# Designing an antibody Fv against an Arthrobacter Amphi-Trp protein

The target is an Amphi-Trp domain-containing protein from Arthrobacter, and the sequence used may cover just one domain. Its site combines an N-terminal strand, one face of a helix and a loop near the C-terminus.

Target sequence: MVRYSALEKASSKHPHDWGRAMASAMTKLAEAARIDGRDLEHDFFFGEELQLRIDEDNDGVMVNLTWAAPETGGAPEDSAA

Starting Fv: VH: QVQLQESGPGLVKPSETLSLTCTVSGSSLSSLIIHWVRQPPGKGLEGLGVIYPGGVIVYNSALMSRVTISKDNSKSQVSLKMSSLTAADTAVYYCARGLRRGTLDVWGQGTTVTVSS VL: DIQMTQSPSSLSASLGDRVTISCSASQGISNYLNWYQQKPDGTVKLLIYYTSKLQSGVPSRFSGSGSGTDYTLTISSLQPEDIATYYCQQYYSLPLTFGGGTKLEIK

A model of the two together, with the target as the first chain:
Amino acid sequence: MVRYSALEKASSKHPHDWGRAMASAMTKLAEAARIDGRDLEHDFFFGEELQLRIDEDNDGVMVNLTWAAPETGGAPEDSAA
Amino acid sequence: QVQLQESGPGLVKPSETLSLTCTVSGSSLSSLIIHWVRQPPGKGLEGLGVIYPGGVIVYNSALMSRVTISKDNSKSQVSLKMSSLTAADTAVYYCARGLRRGTLDVWGQGTTVTVSS
Amino acid sequence: DIQMTQSPSSLSASLGDRVTISCSASQGISNYLNWYQQKPDGTVKLLIYYTSKLQSGVPSRFSGSGSGTDYTLTISSLQPEDIATYYCQQYYSLPLTFGGGTKLEIK
Repeated sequence: MVRYSALEKASSKHPHDWGRAMASAMTKLAEAARIDGRDLEHDFFFGEELQLRIDEDNDGVMVNLTWAAPETGGAPEDSAA
Repeated sequence: QVQLQESGPGLVKPSETLSLTCTVSGSSLSSLIIHWVRQPPGKGLEGLGVIYPGGVIVYNSALMSRVTISKDNSKSQVSLKMSSLTAADTAVYYCARGLRRGTLDVWGQGTTVTVSS
Repeated sequence: DIQMTQSPSSLSASLGDRVTISCSASQGISNYLNWYQQKPDGTVKLLIYYTSKLQSGVPSRFSGSGSGTDYTLTISSLQPEDIATYYCQQYYSLPLTFGGGTKLEIK
């Protein structure tokens, strides 16, 4: 089992202010998954379950977005290049 | 030429936290994939986790409760912390640059960590 | 997880010998297989990637072959500097996993 984790800081403890941090975390997770050759629909996590953890951090919060990815089923052949 | 150099305490007591640093030179850390790998005495290689250019981390699930990987791009440093050490954590610890699909083409020299009372 | 099994676990050979080291995966890995050399001083370097491609700076006496689950590292004429432990590693799926190693000694 492989778990991807992206950590972002938000400067507010009010949930309506966490959207940018969550969007940034999702974008970073998608980029790491793309680097690993994962087949994500539209390069995002449509239909995937993500785990969100929020911890206090001084005047804001730390947003930790985690994806427990399935084992990869074999990437396309590199030798075709 | 990317170069990697591990540094750490050498000797650590059980139940303490290990703190290792991988210093990167010859390229910007912000564009690199860095793996941590260890080798207990007389045993094989075990991957501990990887940190991606954007800071995303993938951990070995067997160790993820004890291991934290982080980086500071401005200092060109990747950190490994491992809590609740036991004698089984005695090993040589390496950092290595990963290519996109997990080929480790540049390795540090390794740093020996001994966990002993 | 994909388990990687190497054989033999240790090997003694004479200078000039052809040496073969085997690596077997618990499922097909489509040639996503690397070989690493670890010298006695602990230094590790990549020898071969994608089953058979030689890393820059690696002597041509090293070669790799295989497919499916079965892969081989060959040293065509053993040299003194080849004293090392050799590891295979799959990168077909995460997590990345290594073989147990083959320790090579010179008689």

All structures and binding effects here are inferred by computation, not observed in experiments. Numbering runs sequentially along each chain and follows no antibody scheme. Binder residues are labelled VH or VL, and unlabelled residues are the target's.

At the start, CDR-H2 lies against the strand and helix, while CDR-L1 and CDR-L3 meet the loop. Each candidate is compared with the reference, the best design up to that point.

## VH Y52->G / VL S93->K

This pair makes predicted binding weaker. In the reference, VH Y52 rests against A32, I35 and D36 on the helix and hydrogen-bonds to D36, while VL S93 touches T72. The candidate cannot be placed reliably on the target. Glycine gives up both ring and hydroxyl, a likely cost, although the lysine may contribute.

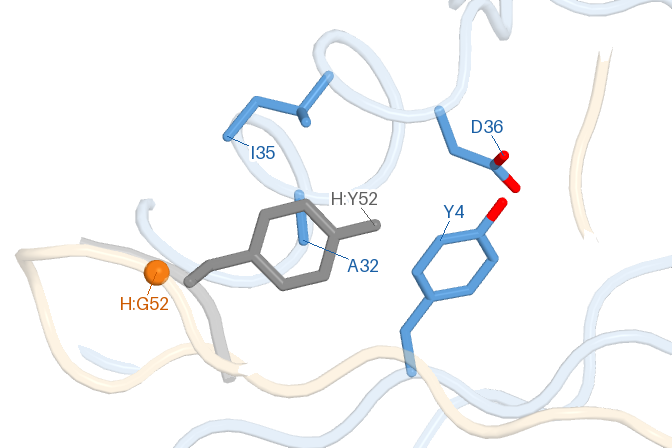
VH Y52->G beside Y4, A32, I35 and D36, with the old side chain gray, the new orange and target residues blue. These views use one predicted model apiece and draw its polar contacts as dashes; the text counts only contacts that most of the models share.

## VH R100->L / VH R101->G

With these CDR-H3 edits in place, the binder is expected to bind about equally well. VH R100 only grazes R34 and I35, and VH R101 grazes A75 and D78. The leucine settles against I35, and the glycine has no lasting contact. New hydrogen bonds reach M1 and V2, but CDR-H2 loses contact with Y4, A6 and A32, so the changes may cancel.

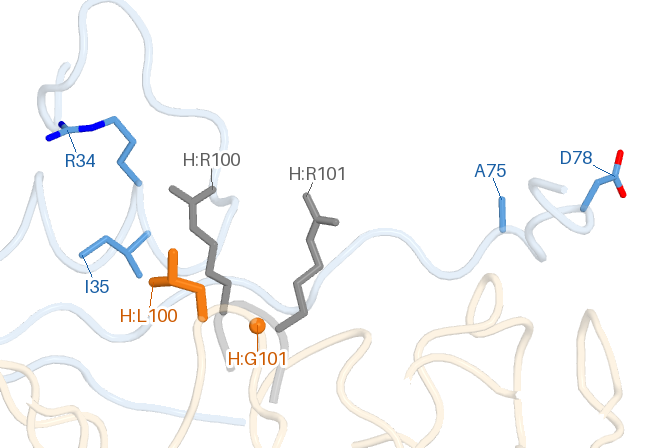
VH R100->L / VH R101->G with R34, I35, A75 and D78.

## VH V56->L / VH Y59->R

This variant loses predicted affinity. VH V56 sits between strand and helix, among Y4, A6, K28, L29 and A32, whereas VH Y59 only brushes R3. No dependable complex emerges. Leucine may be too long for the valine's pocket, or the arginine may be repelled by R3.

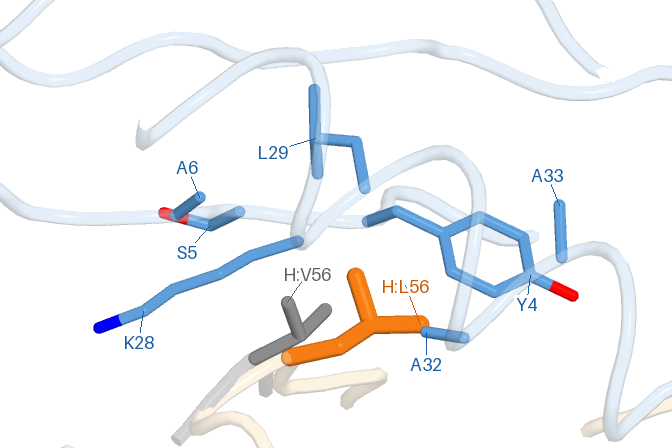
VH V56->L overlaid on the earlier pose, among Y4, S5, A6, K28, L29, A32 and A33.

## VH G54->R / VL Y92->F

If both edits are applied, computed binding stays flat. VH G54 makes a backbone hydrogen bond to K28; the arginine instead lies along K28 and E31, forming a salt bridge with E31. Meanwhile, the contact of VL Y92 with G73 and G74 fades with phenylalanine. An added salt bridge does not guarantee a net gain.

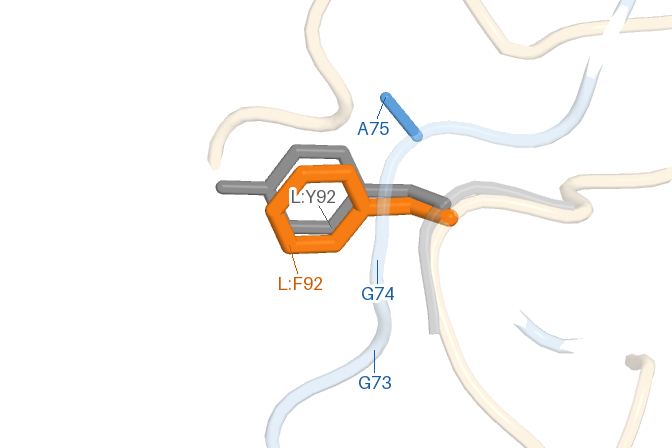
VL Y92->F beside G73, G74 and A75.

## VH Y52->V / VL Y92->K

Once these edits are made, the binder is predicted to grip more loosely than the reference. Valine cannot reproduce the reach of VH Y52 or its hydrogen bond to D36, and lysine replaces the ring lying against G73 and G74. The binding geometry becomes uncertain, and either edit could be responsible.

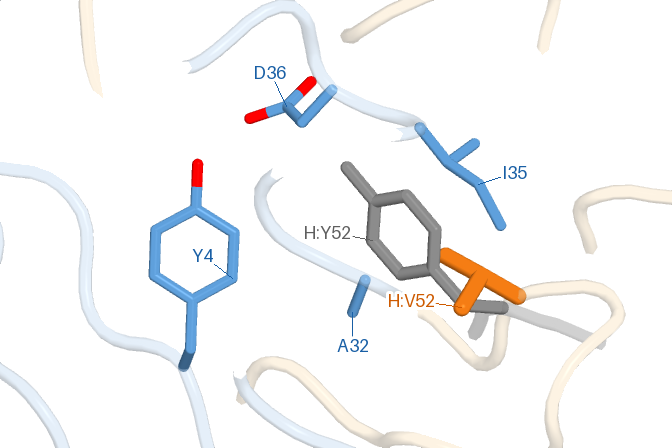
VH Y52->V with Y4, A32, I35 and D36.

## VH Y52->W

This edit makes modelled binding weaker, and again no trustworthy pose is found. Because it comes alone, it shows that aromatic character is not enough here. Tyrosine probably offers both the right size for A32 and I35 and a hydroxyl placed to reach D36.

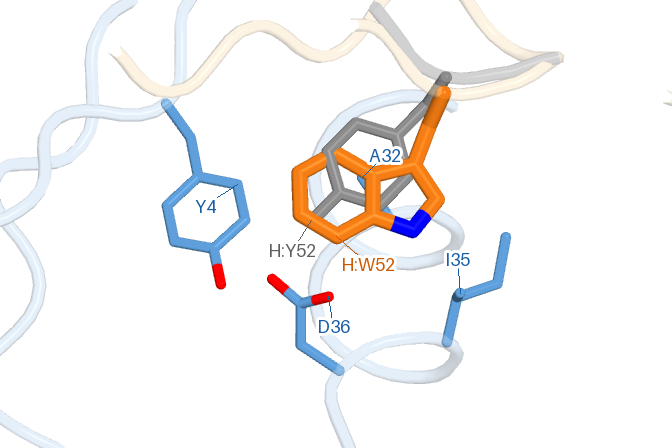
VH Y52->W overlaid on the earlier pose, near Y4, A32, I35 and D36.

## VH G55->S

With serine here, the prediction is for much the same binding. Either residue at this CDR-H2 position only skims S5. Nearby, VH P53 gains contact with I35, while VH G54 loses its bond to K28 and VH V56 leaves A6. Backbone groups of R34 and G74 pick up hydrogen bonds, but the rearrangement brings no net benefit.

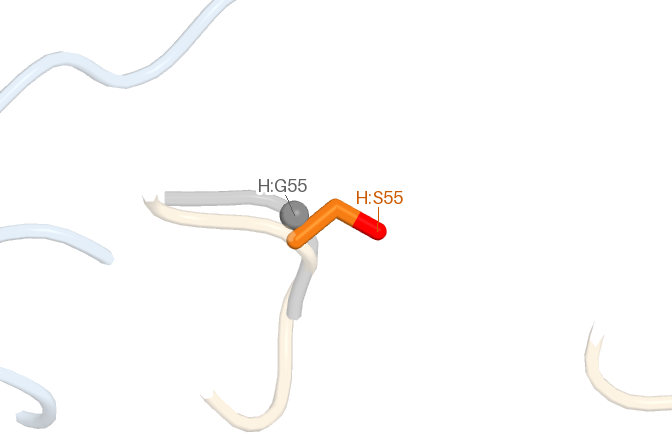
VH G55->S, with no target residue near enough to draw.

## VH L99->M / VH T103->I

This variant gains predicted affinity and becomes the reference. Neither CDR-H3 position touches the target consistently, before or after, and the contact gained is between VH P53 and I35. The contacts do little to explain the result, though an indirect effect on loop shape is possible.

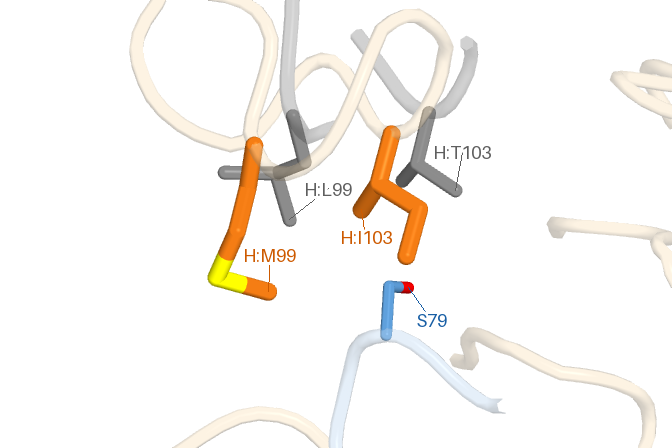
VH L99->M / VH T103->I with S79.

## VL Y92->W

If tryptophan goes here, expected binding stays level. It keeps the contact that the tyrosine now makes with T72 and adds a backbone-to-backbone hydrogen bond with G73. However, VL Y32 loses contact with A75, and VH R101 approaches the like-charged R38. The position appears to accept different rings without rewarding a larger one.

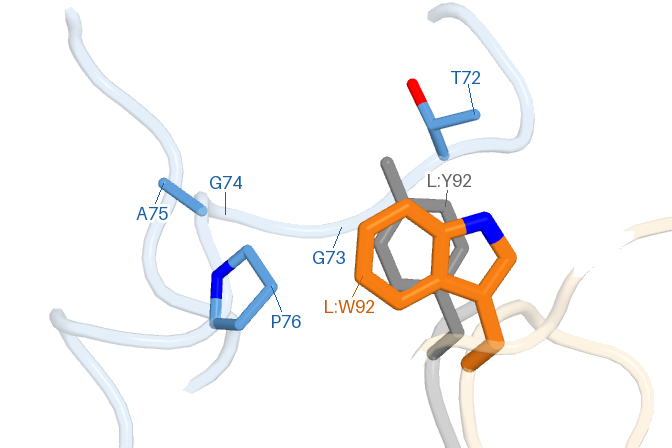
VL Y92->W along T72, G73, G74, A75 and P76.

## VH G54->E / VL Y32->V

Once this pair is introduced, the modelled grip loosens. VL Y32 lies against A75 and P76 and hydrogen-bonds to the P76 backbone; valine keeps none of this. The glutamate touches K28 without forming a salt bridge. CDR-H2 also loses contacts with Y4, A6 and I35, and new ones with M1 apparently fail to compensate.

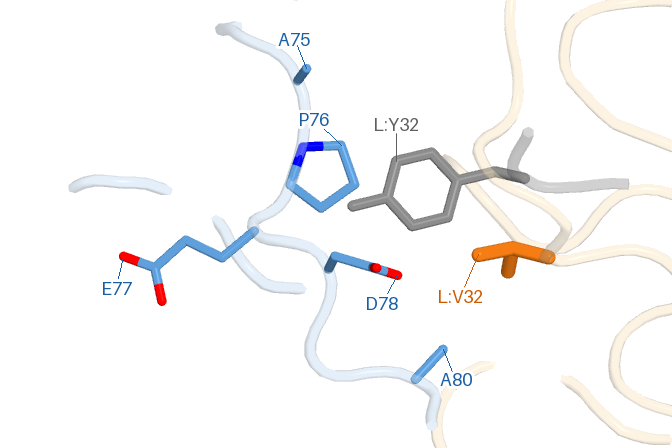
VL Y32->V near A75, P76, E77, D78 and A80.

## VH I57->V

This edit makes predicted binding stronger, and it is carried forward. Both residues pair with S5 through a backbone hydrogen bond, and both are beta-branched, which suits strand geometry. VL Y92 gains contact with G73, but why removing one methyl group helps is unclear from the contacts.

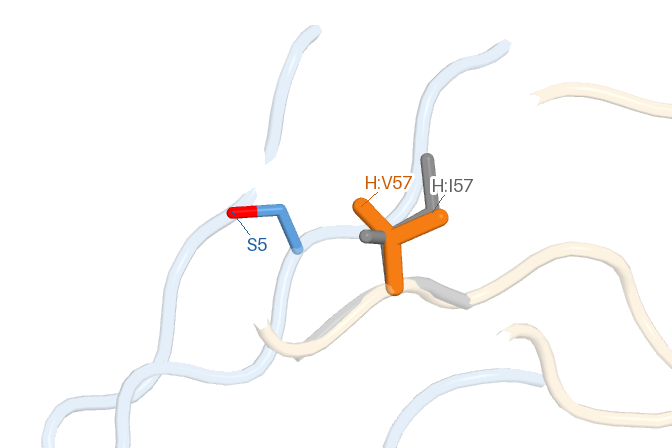
VH I57->V beside S5.

## VH V56->E / VL L94->F

With these edits in place, the binder is predicted to bind far worse, and no convincing pose remains. Glutamate would bury a charge in the largely nonpolar pocket around Y4, A6, L29 and A32, a plausible cause. The phenylalanine, replacing a leucine that rests on V2, may also crowd the strand.

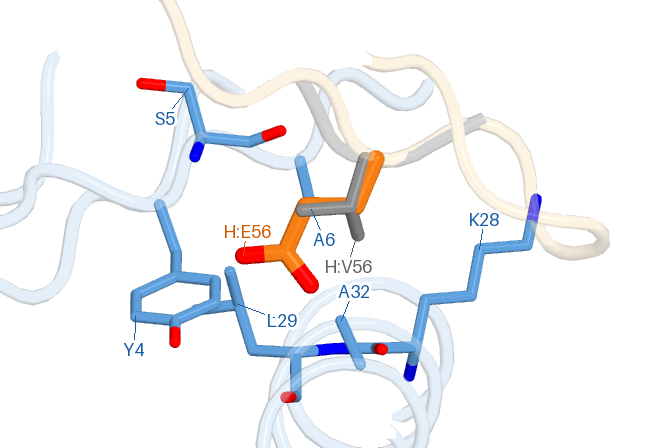
VH V56->E overlaid on the earlier pose, among Y4, S5, A6, K28, L29 and A32.

## VL Y50->S / VL L94->K

This variant gains computed affinity and takes over as the reference. In CDR-L2, VL Y50 only brushes E77, whereas serine sits against it and forms a hydrogen bond. In CDR-L3, the lysine preserves the leucine's contact with V2 and adds a salt bridge to D36.

VH R100 also forms a salt bridge with E77, VH R101 bonds to the D36 backbone, and VL S30 meets P76. Better pairing of the target's acidic groups probably helps, though neither edit can be credited alone.

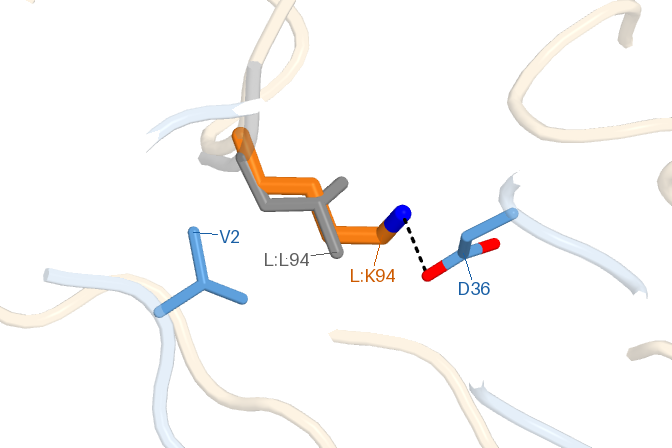
VL L94->K with V2 and D36.

## VH S28->A / VH R100->G

If these edits are applied, predicted binding holds steady. VH position 28, in CDR-H1, stays out of contact. The glycine gives up the salt bridge to E77 and only grazes I35, while the VL Y91 hydrogen bond to E77 and the VL S30 contact with P76 also disappear. These interactions seem individually less important than they look.

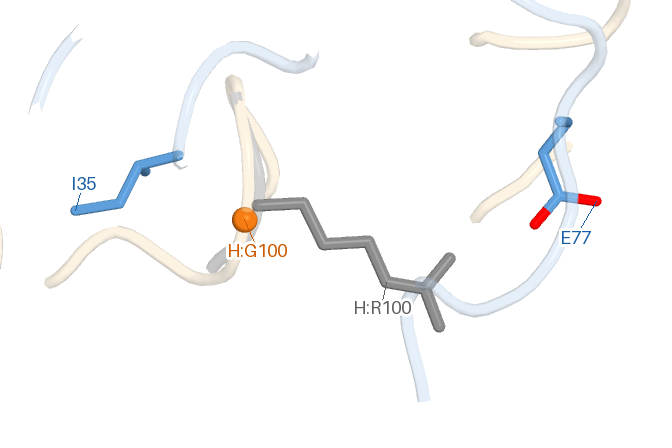
VH R100->G with I35 and E77.

## VL Y91->L

Once leucine is introduced, the binder is expected to grip far more loosely. VL Y91 lies against E77 and hydrogen-bonds to it, while leucine makes no stable contact. Interactions with I35, A75 and P76 are lost elsewhere. Since the previous candidate tolerates losing the hydrogen bond, the ring's packing and its support of neighbouring residues may matter more.

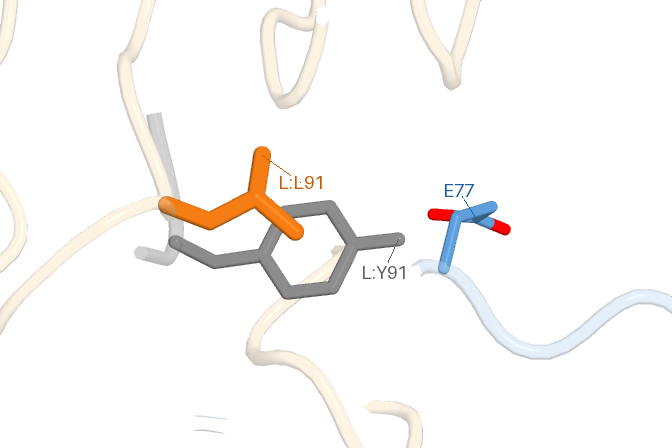
VL Y91->L beside E77.

## VH Y59->L

This edit makes no appreciable difference to predicted binding. The tyrosine has no persistent contact in this reference, and leucine only skims R3. That tolerance hints that VH V56->L is the costly part of the earlier pair, although arginine here could behave differently.

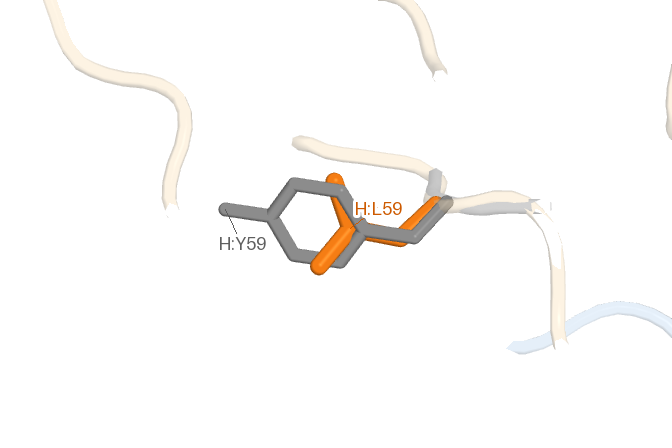
VH Y59->L, with no target residue within drawing range.

## VH G54->V / VL S30->D

With this pair in place, modelled binding is worse. Valine leans on K28 more than glycine does, but the CDR-L1 aspartate keeps little of the serine's contact with P76. VH P53 loses contact with I35, and VL S50 no longer sits against E77. Added negative charge near the acidic loop may be unfavorable, though the valine could also strain CDR-H2.

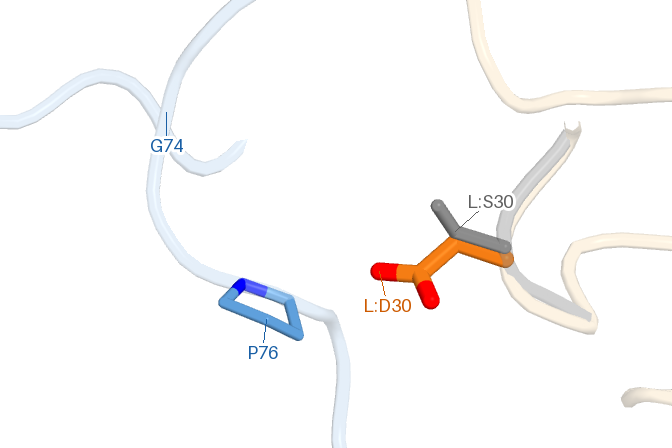
VL S30->D near G74 and P76.

## VH R101->F / VL S93->T

This variant loses predicted affinity. VH R101 touches D36 and T72 and bonds to the D36 backbone; phenylalanine meets D36, A75 and P76 but cannot make that side-chain bond. VL position 93 remains marginal, near E71 and T72. The pose shifts, losing contacts with I35 and P76 and the VH R100 salt bridge. Glycine is tolerated at VH 101 in an earlier design, so the ring's bulk may be the problem.

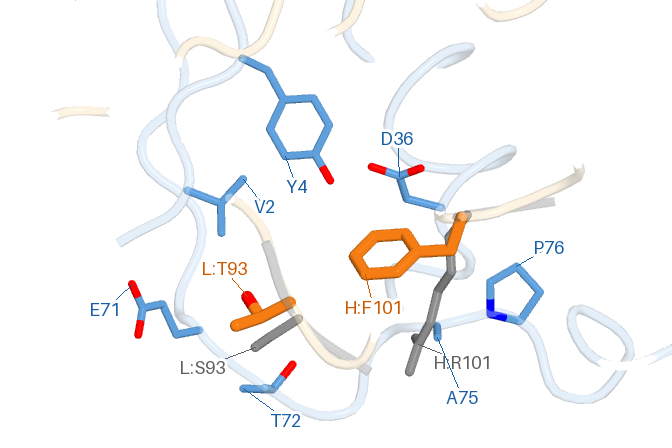
VH R101->F / VL S93->T with V2, Y4, D36, E71, T72, A75 and P76.

## The resulting design

The best design carries VH I57->V / VH L99->M / VH T103->I / VL Y50->S / VL L94->K. It is predicted to bind far better than the start, with a confidently modelled interface.

Final Fv: VH: QVQLQESGPGLVKPSETLSLTCTVSGSSLSSLIIHWVRQPPGKGLEGLGVIYPGGVVVYNSALMSRVTISKDNSKSQVSLKMSSLTAADTAVYYCARGMRRGILDVWGQGTTVTVSS VL: DIQMTQSPSSLSASLGDRVTISCSASQGISNYLNWYQQKPDGTVKLLIYSTSKLQSGVPSRFSGSGSGTDYTLTISSLQPEDIATYYCQQYYSKPLTFGGGTKLEIK

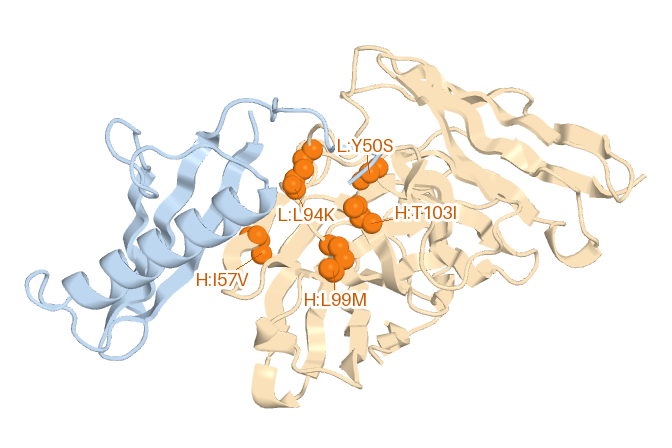
The whole final complex, with the target pale blue, the binder pale orange and side chains that differ from the start as orange spheres.

## What this target wants from a binder

At the strand and helix, the predictions favor tyrosine at VH 52 against A32, I35 and D36, a compact nonpolar valine at VH 56, and valine at VH 57 where the backbone pairs with S5. Lysine at VL 94 suits a spot offering both nonpolar V2 and acidic D36.

At the acidic loop, they favor tyrosines at VL 91 and VL 32 with a small hydrogen-bonding serine at VL 50. Away from direct contact, VH M99 and VH I103 are favored as a pair. VH 55, VH 59, VH 100 and VL 92 tolerate some variation.

The clearest things to avoid are tryptophan at VH 52 and leucine at VL 91. Paired edits also caution against shrinking VH 52 or VL 32, enlarging or charging VH 56, placing an acid at VL 30, and putting a bulky ring at VH 101.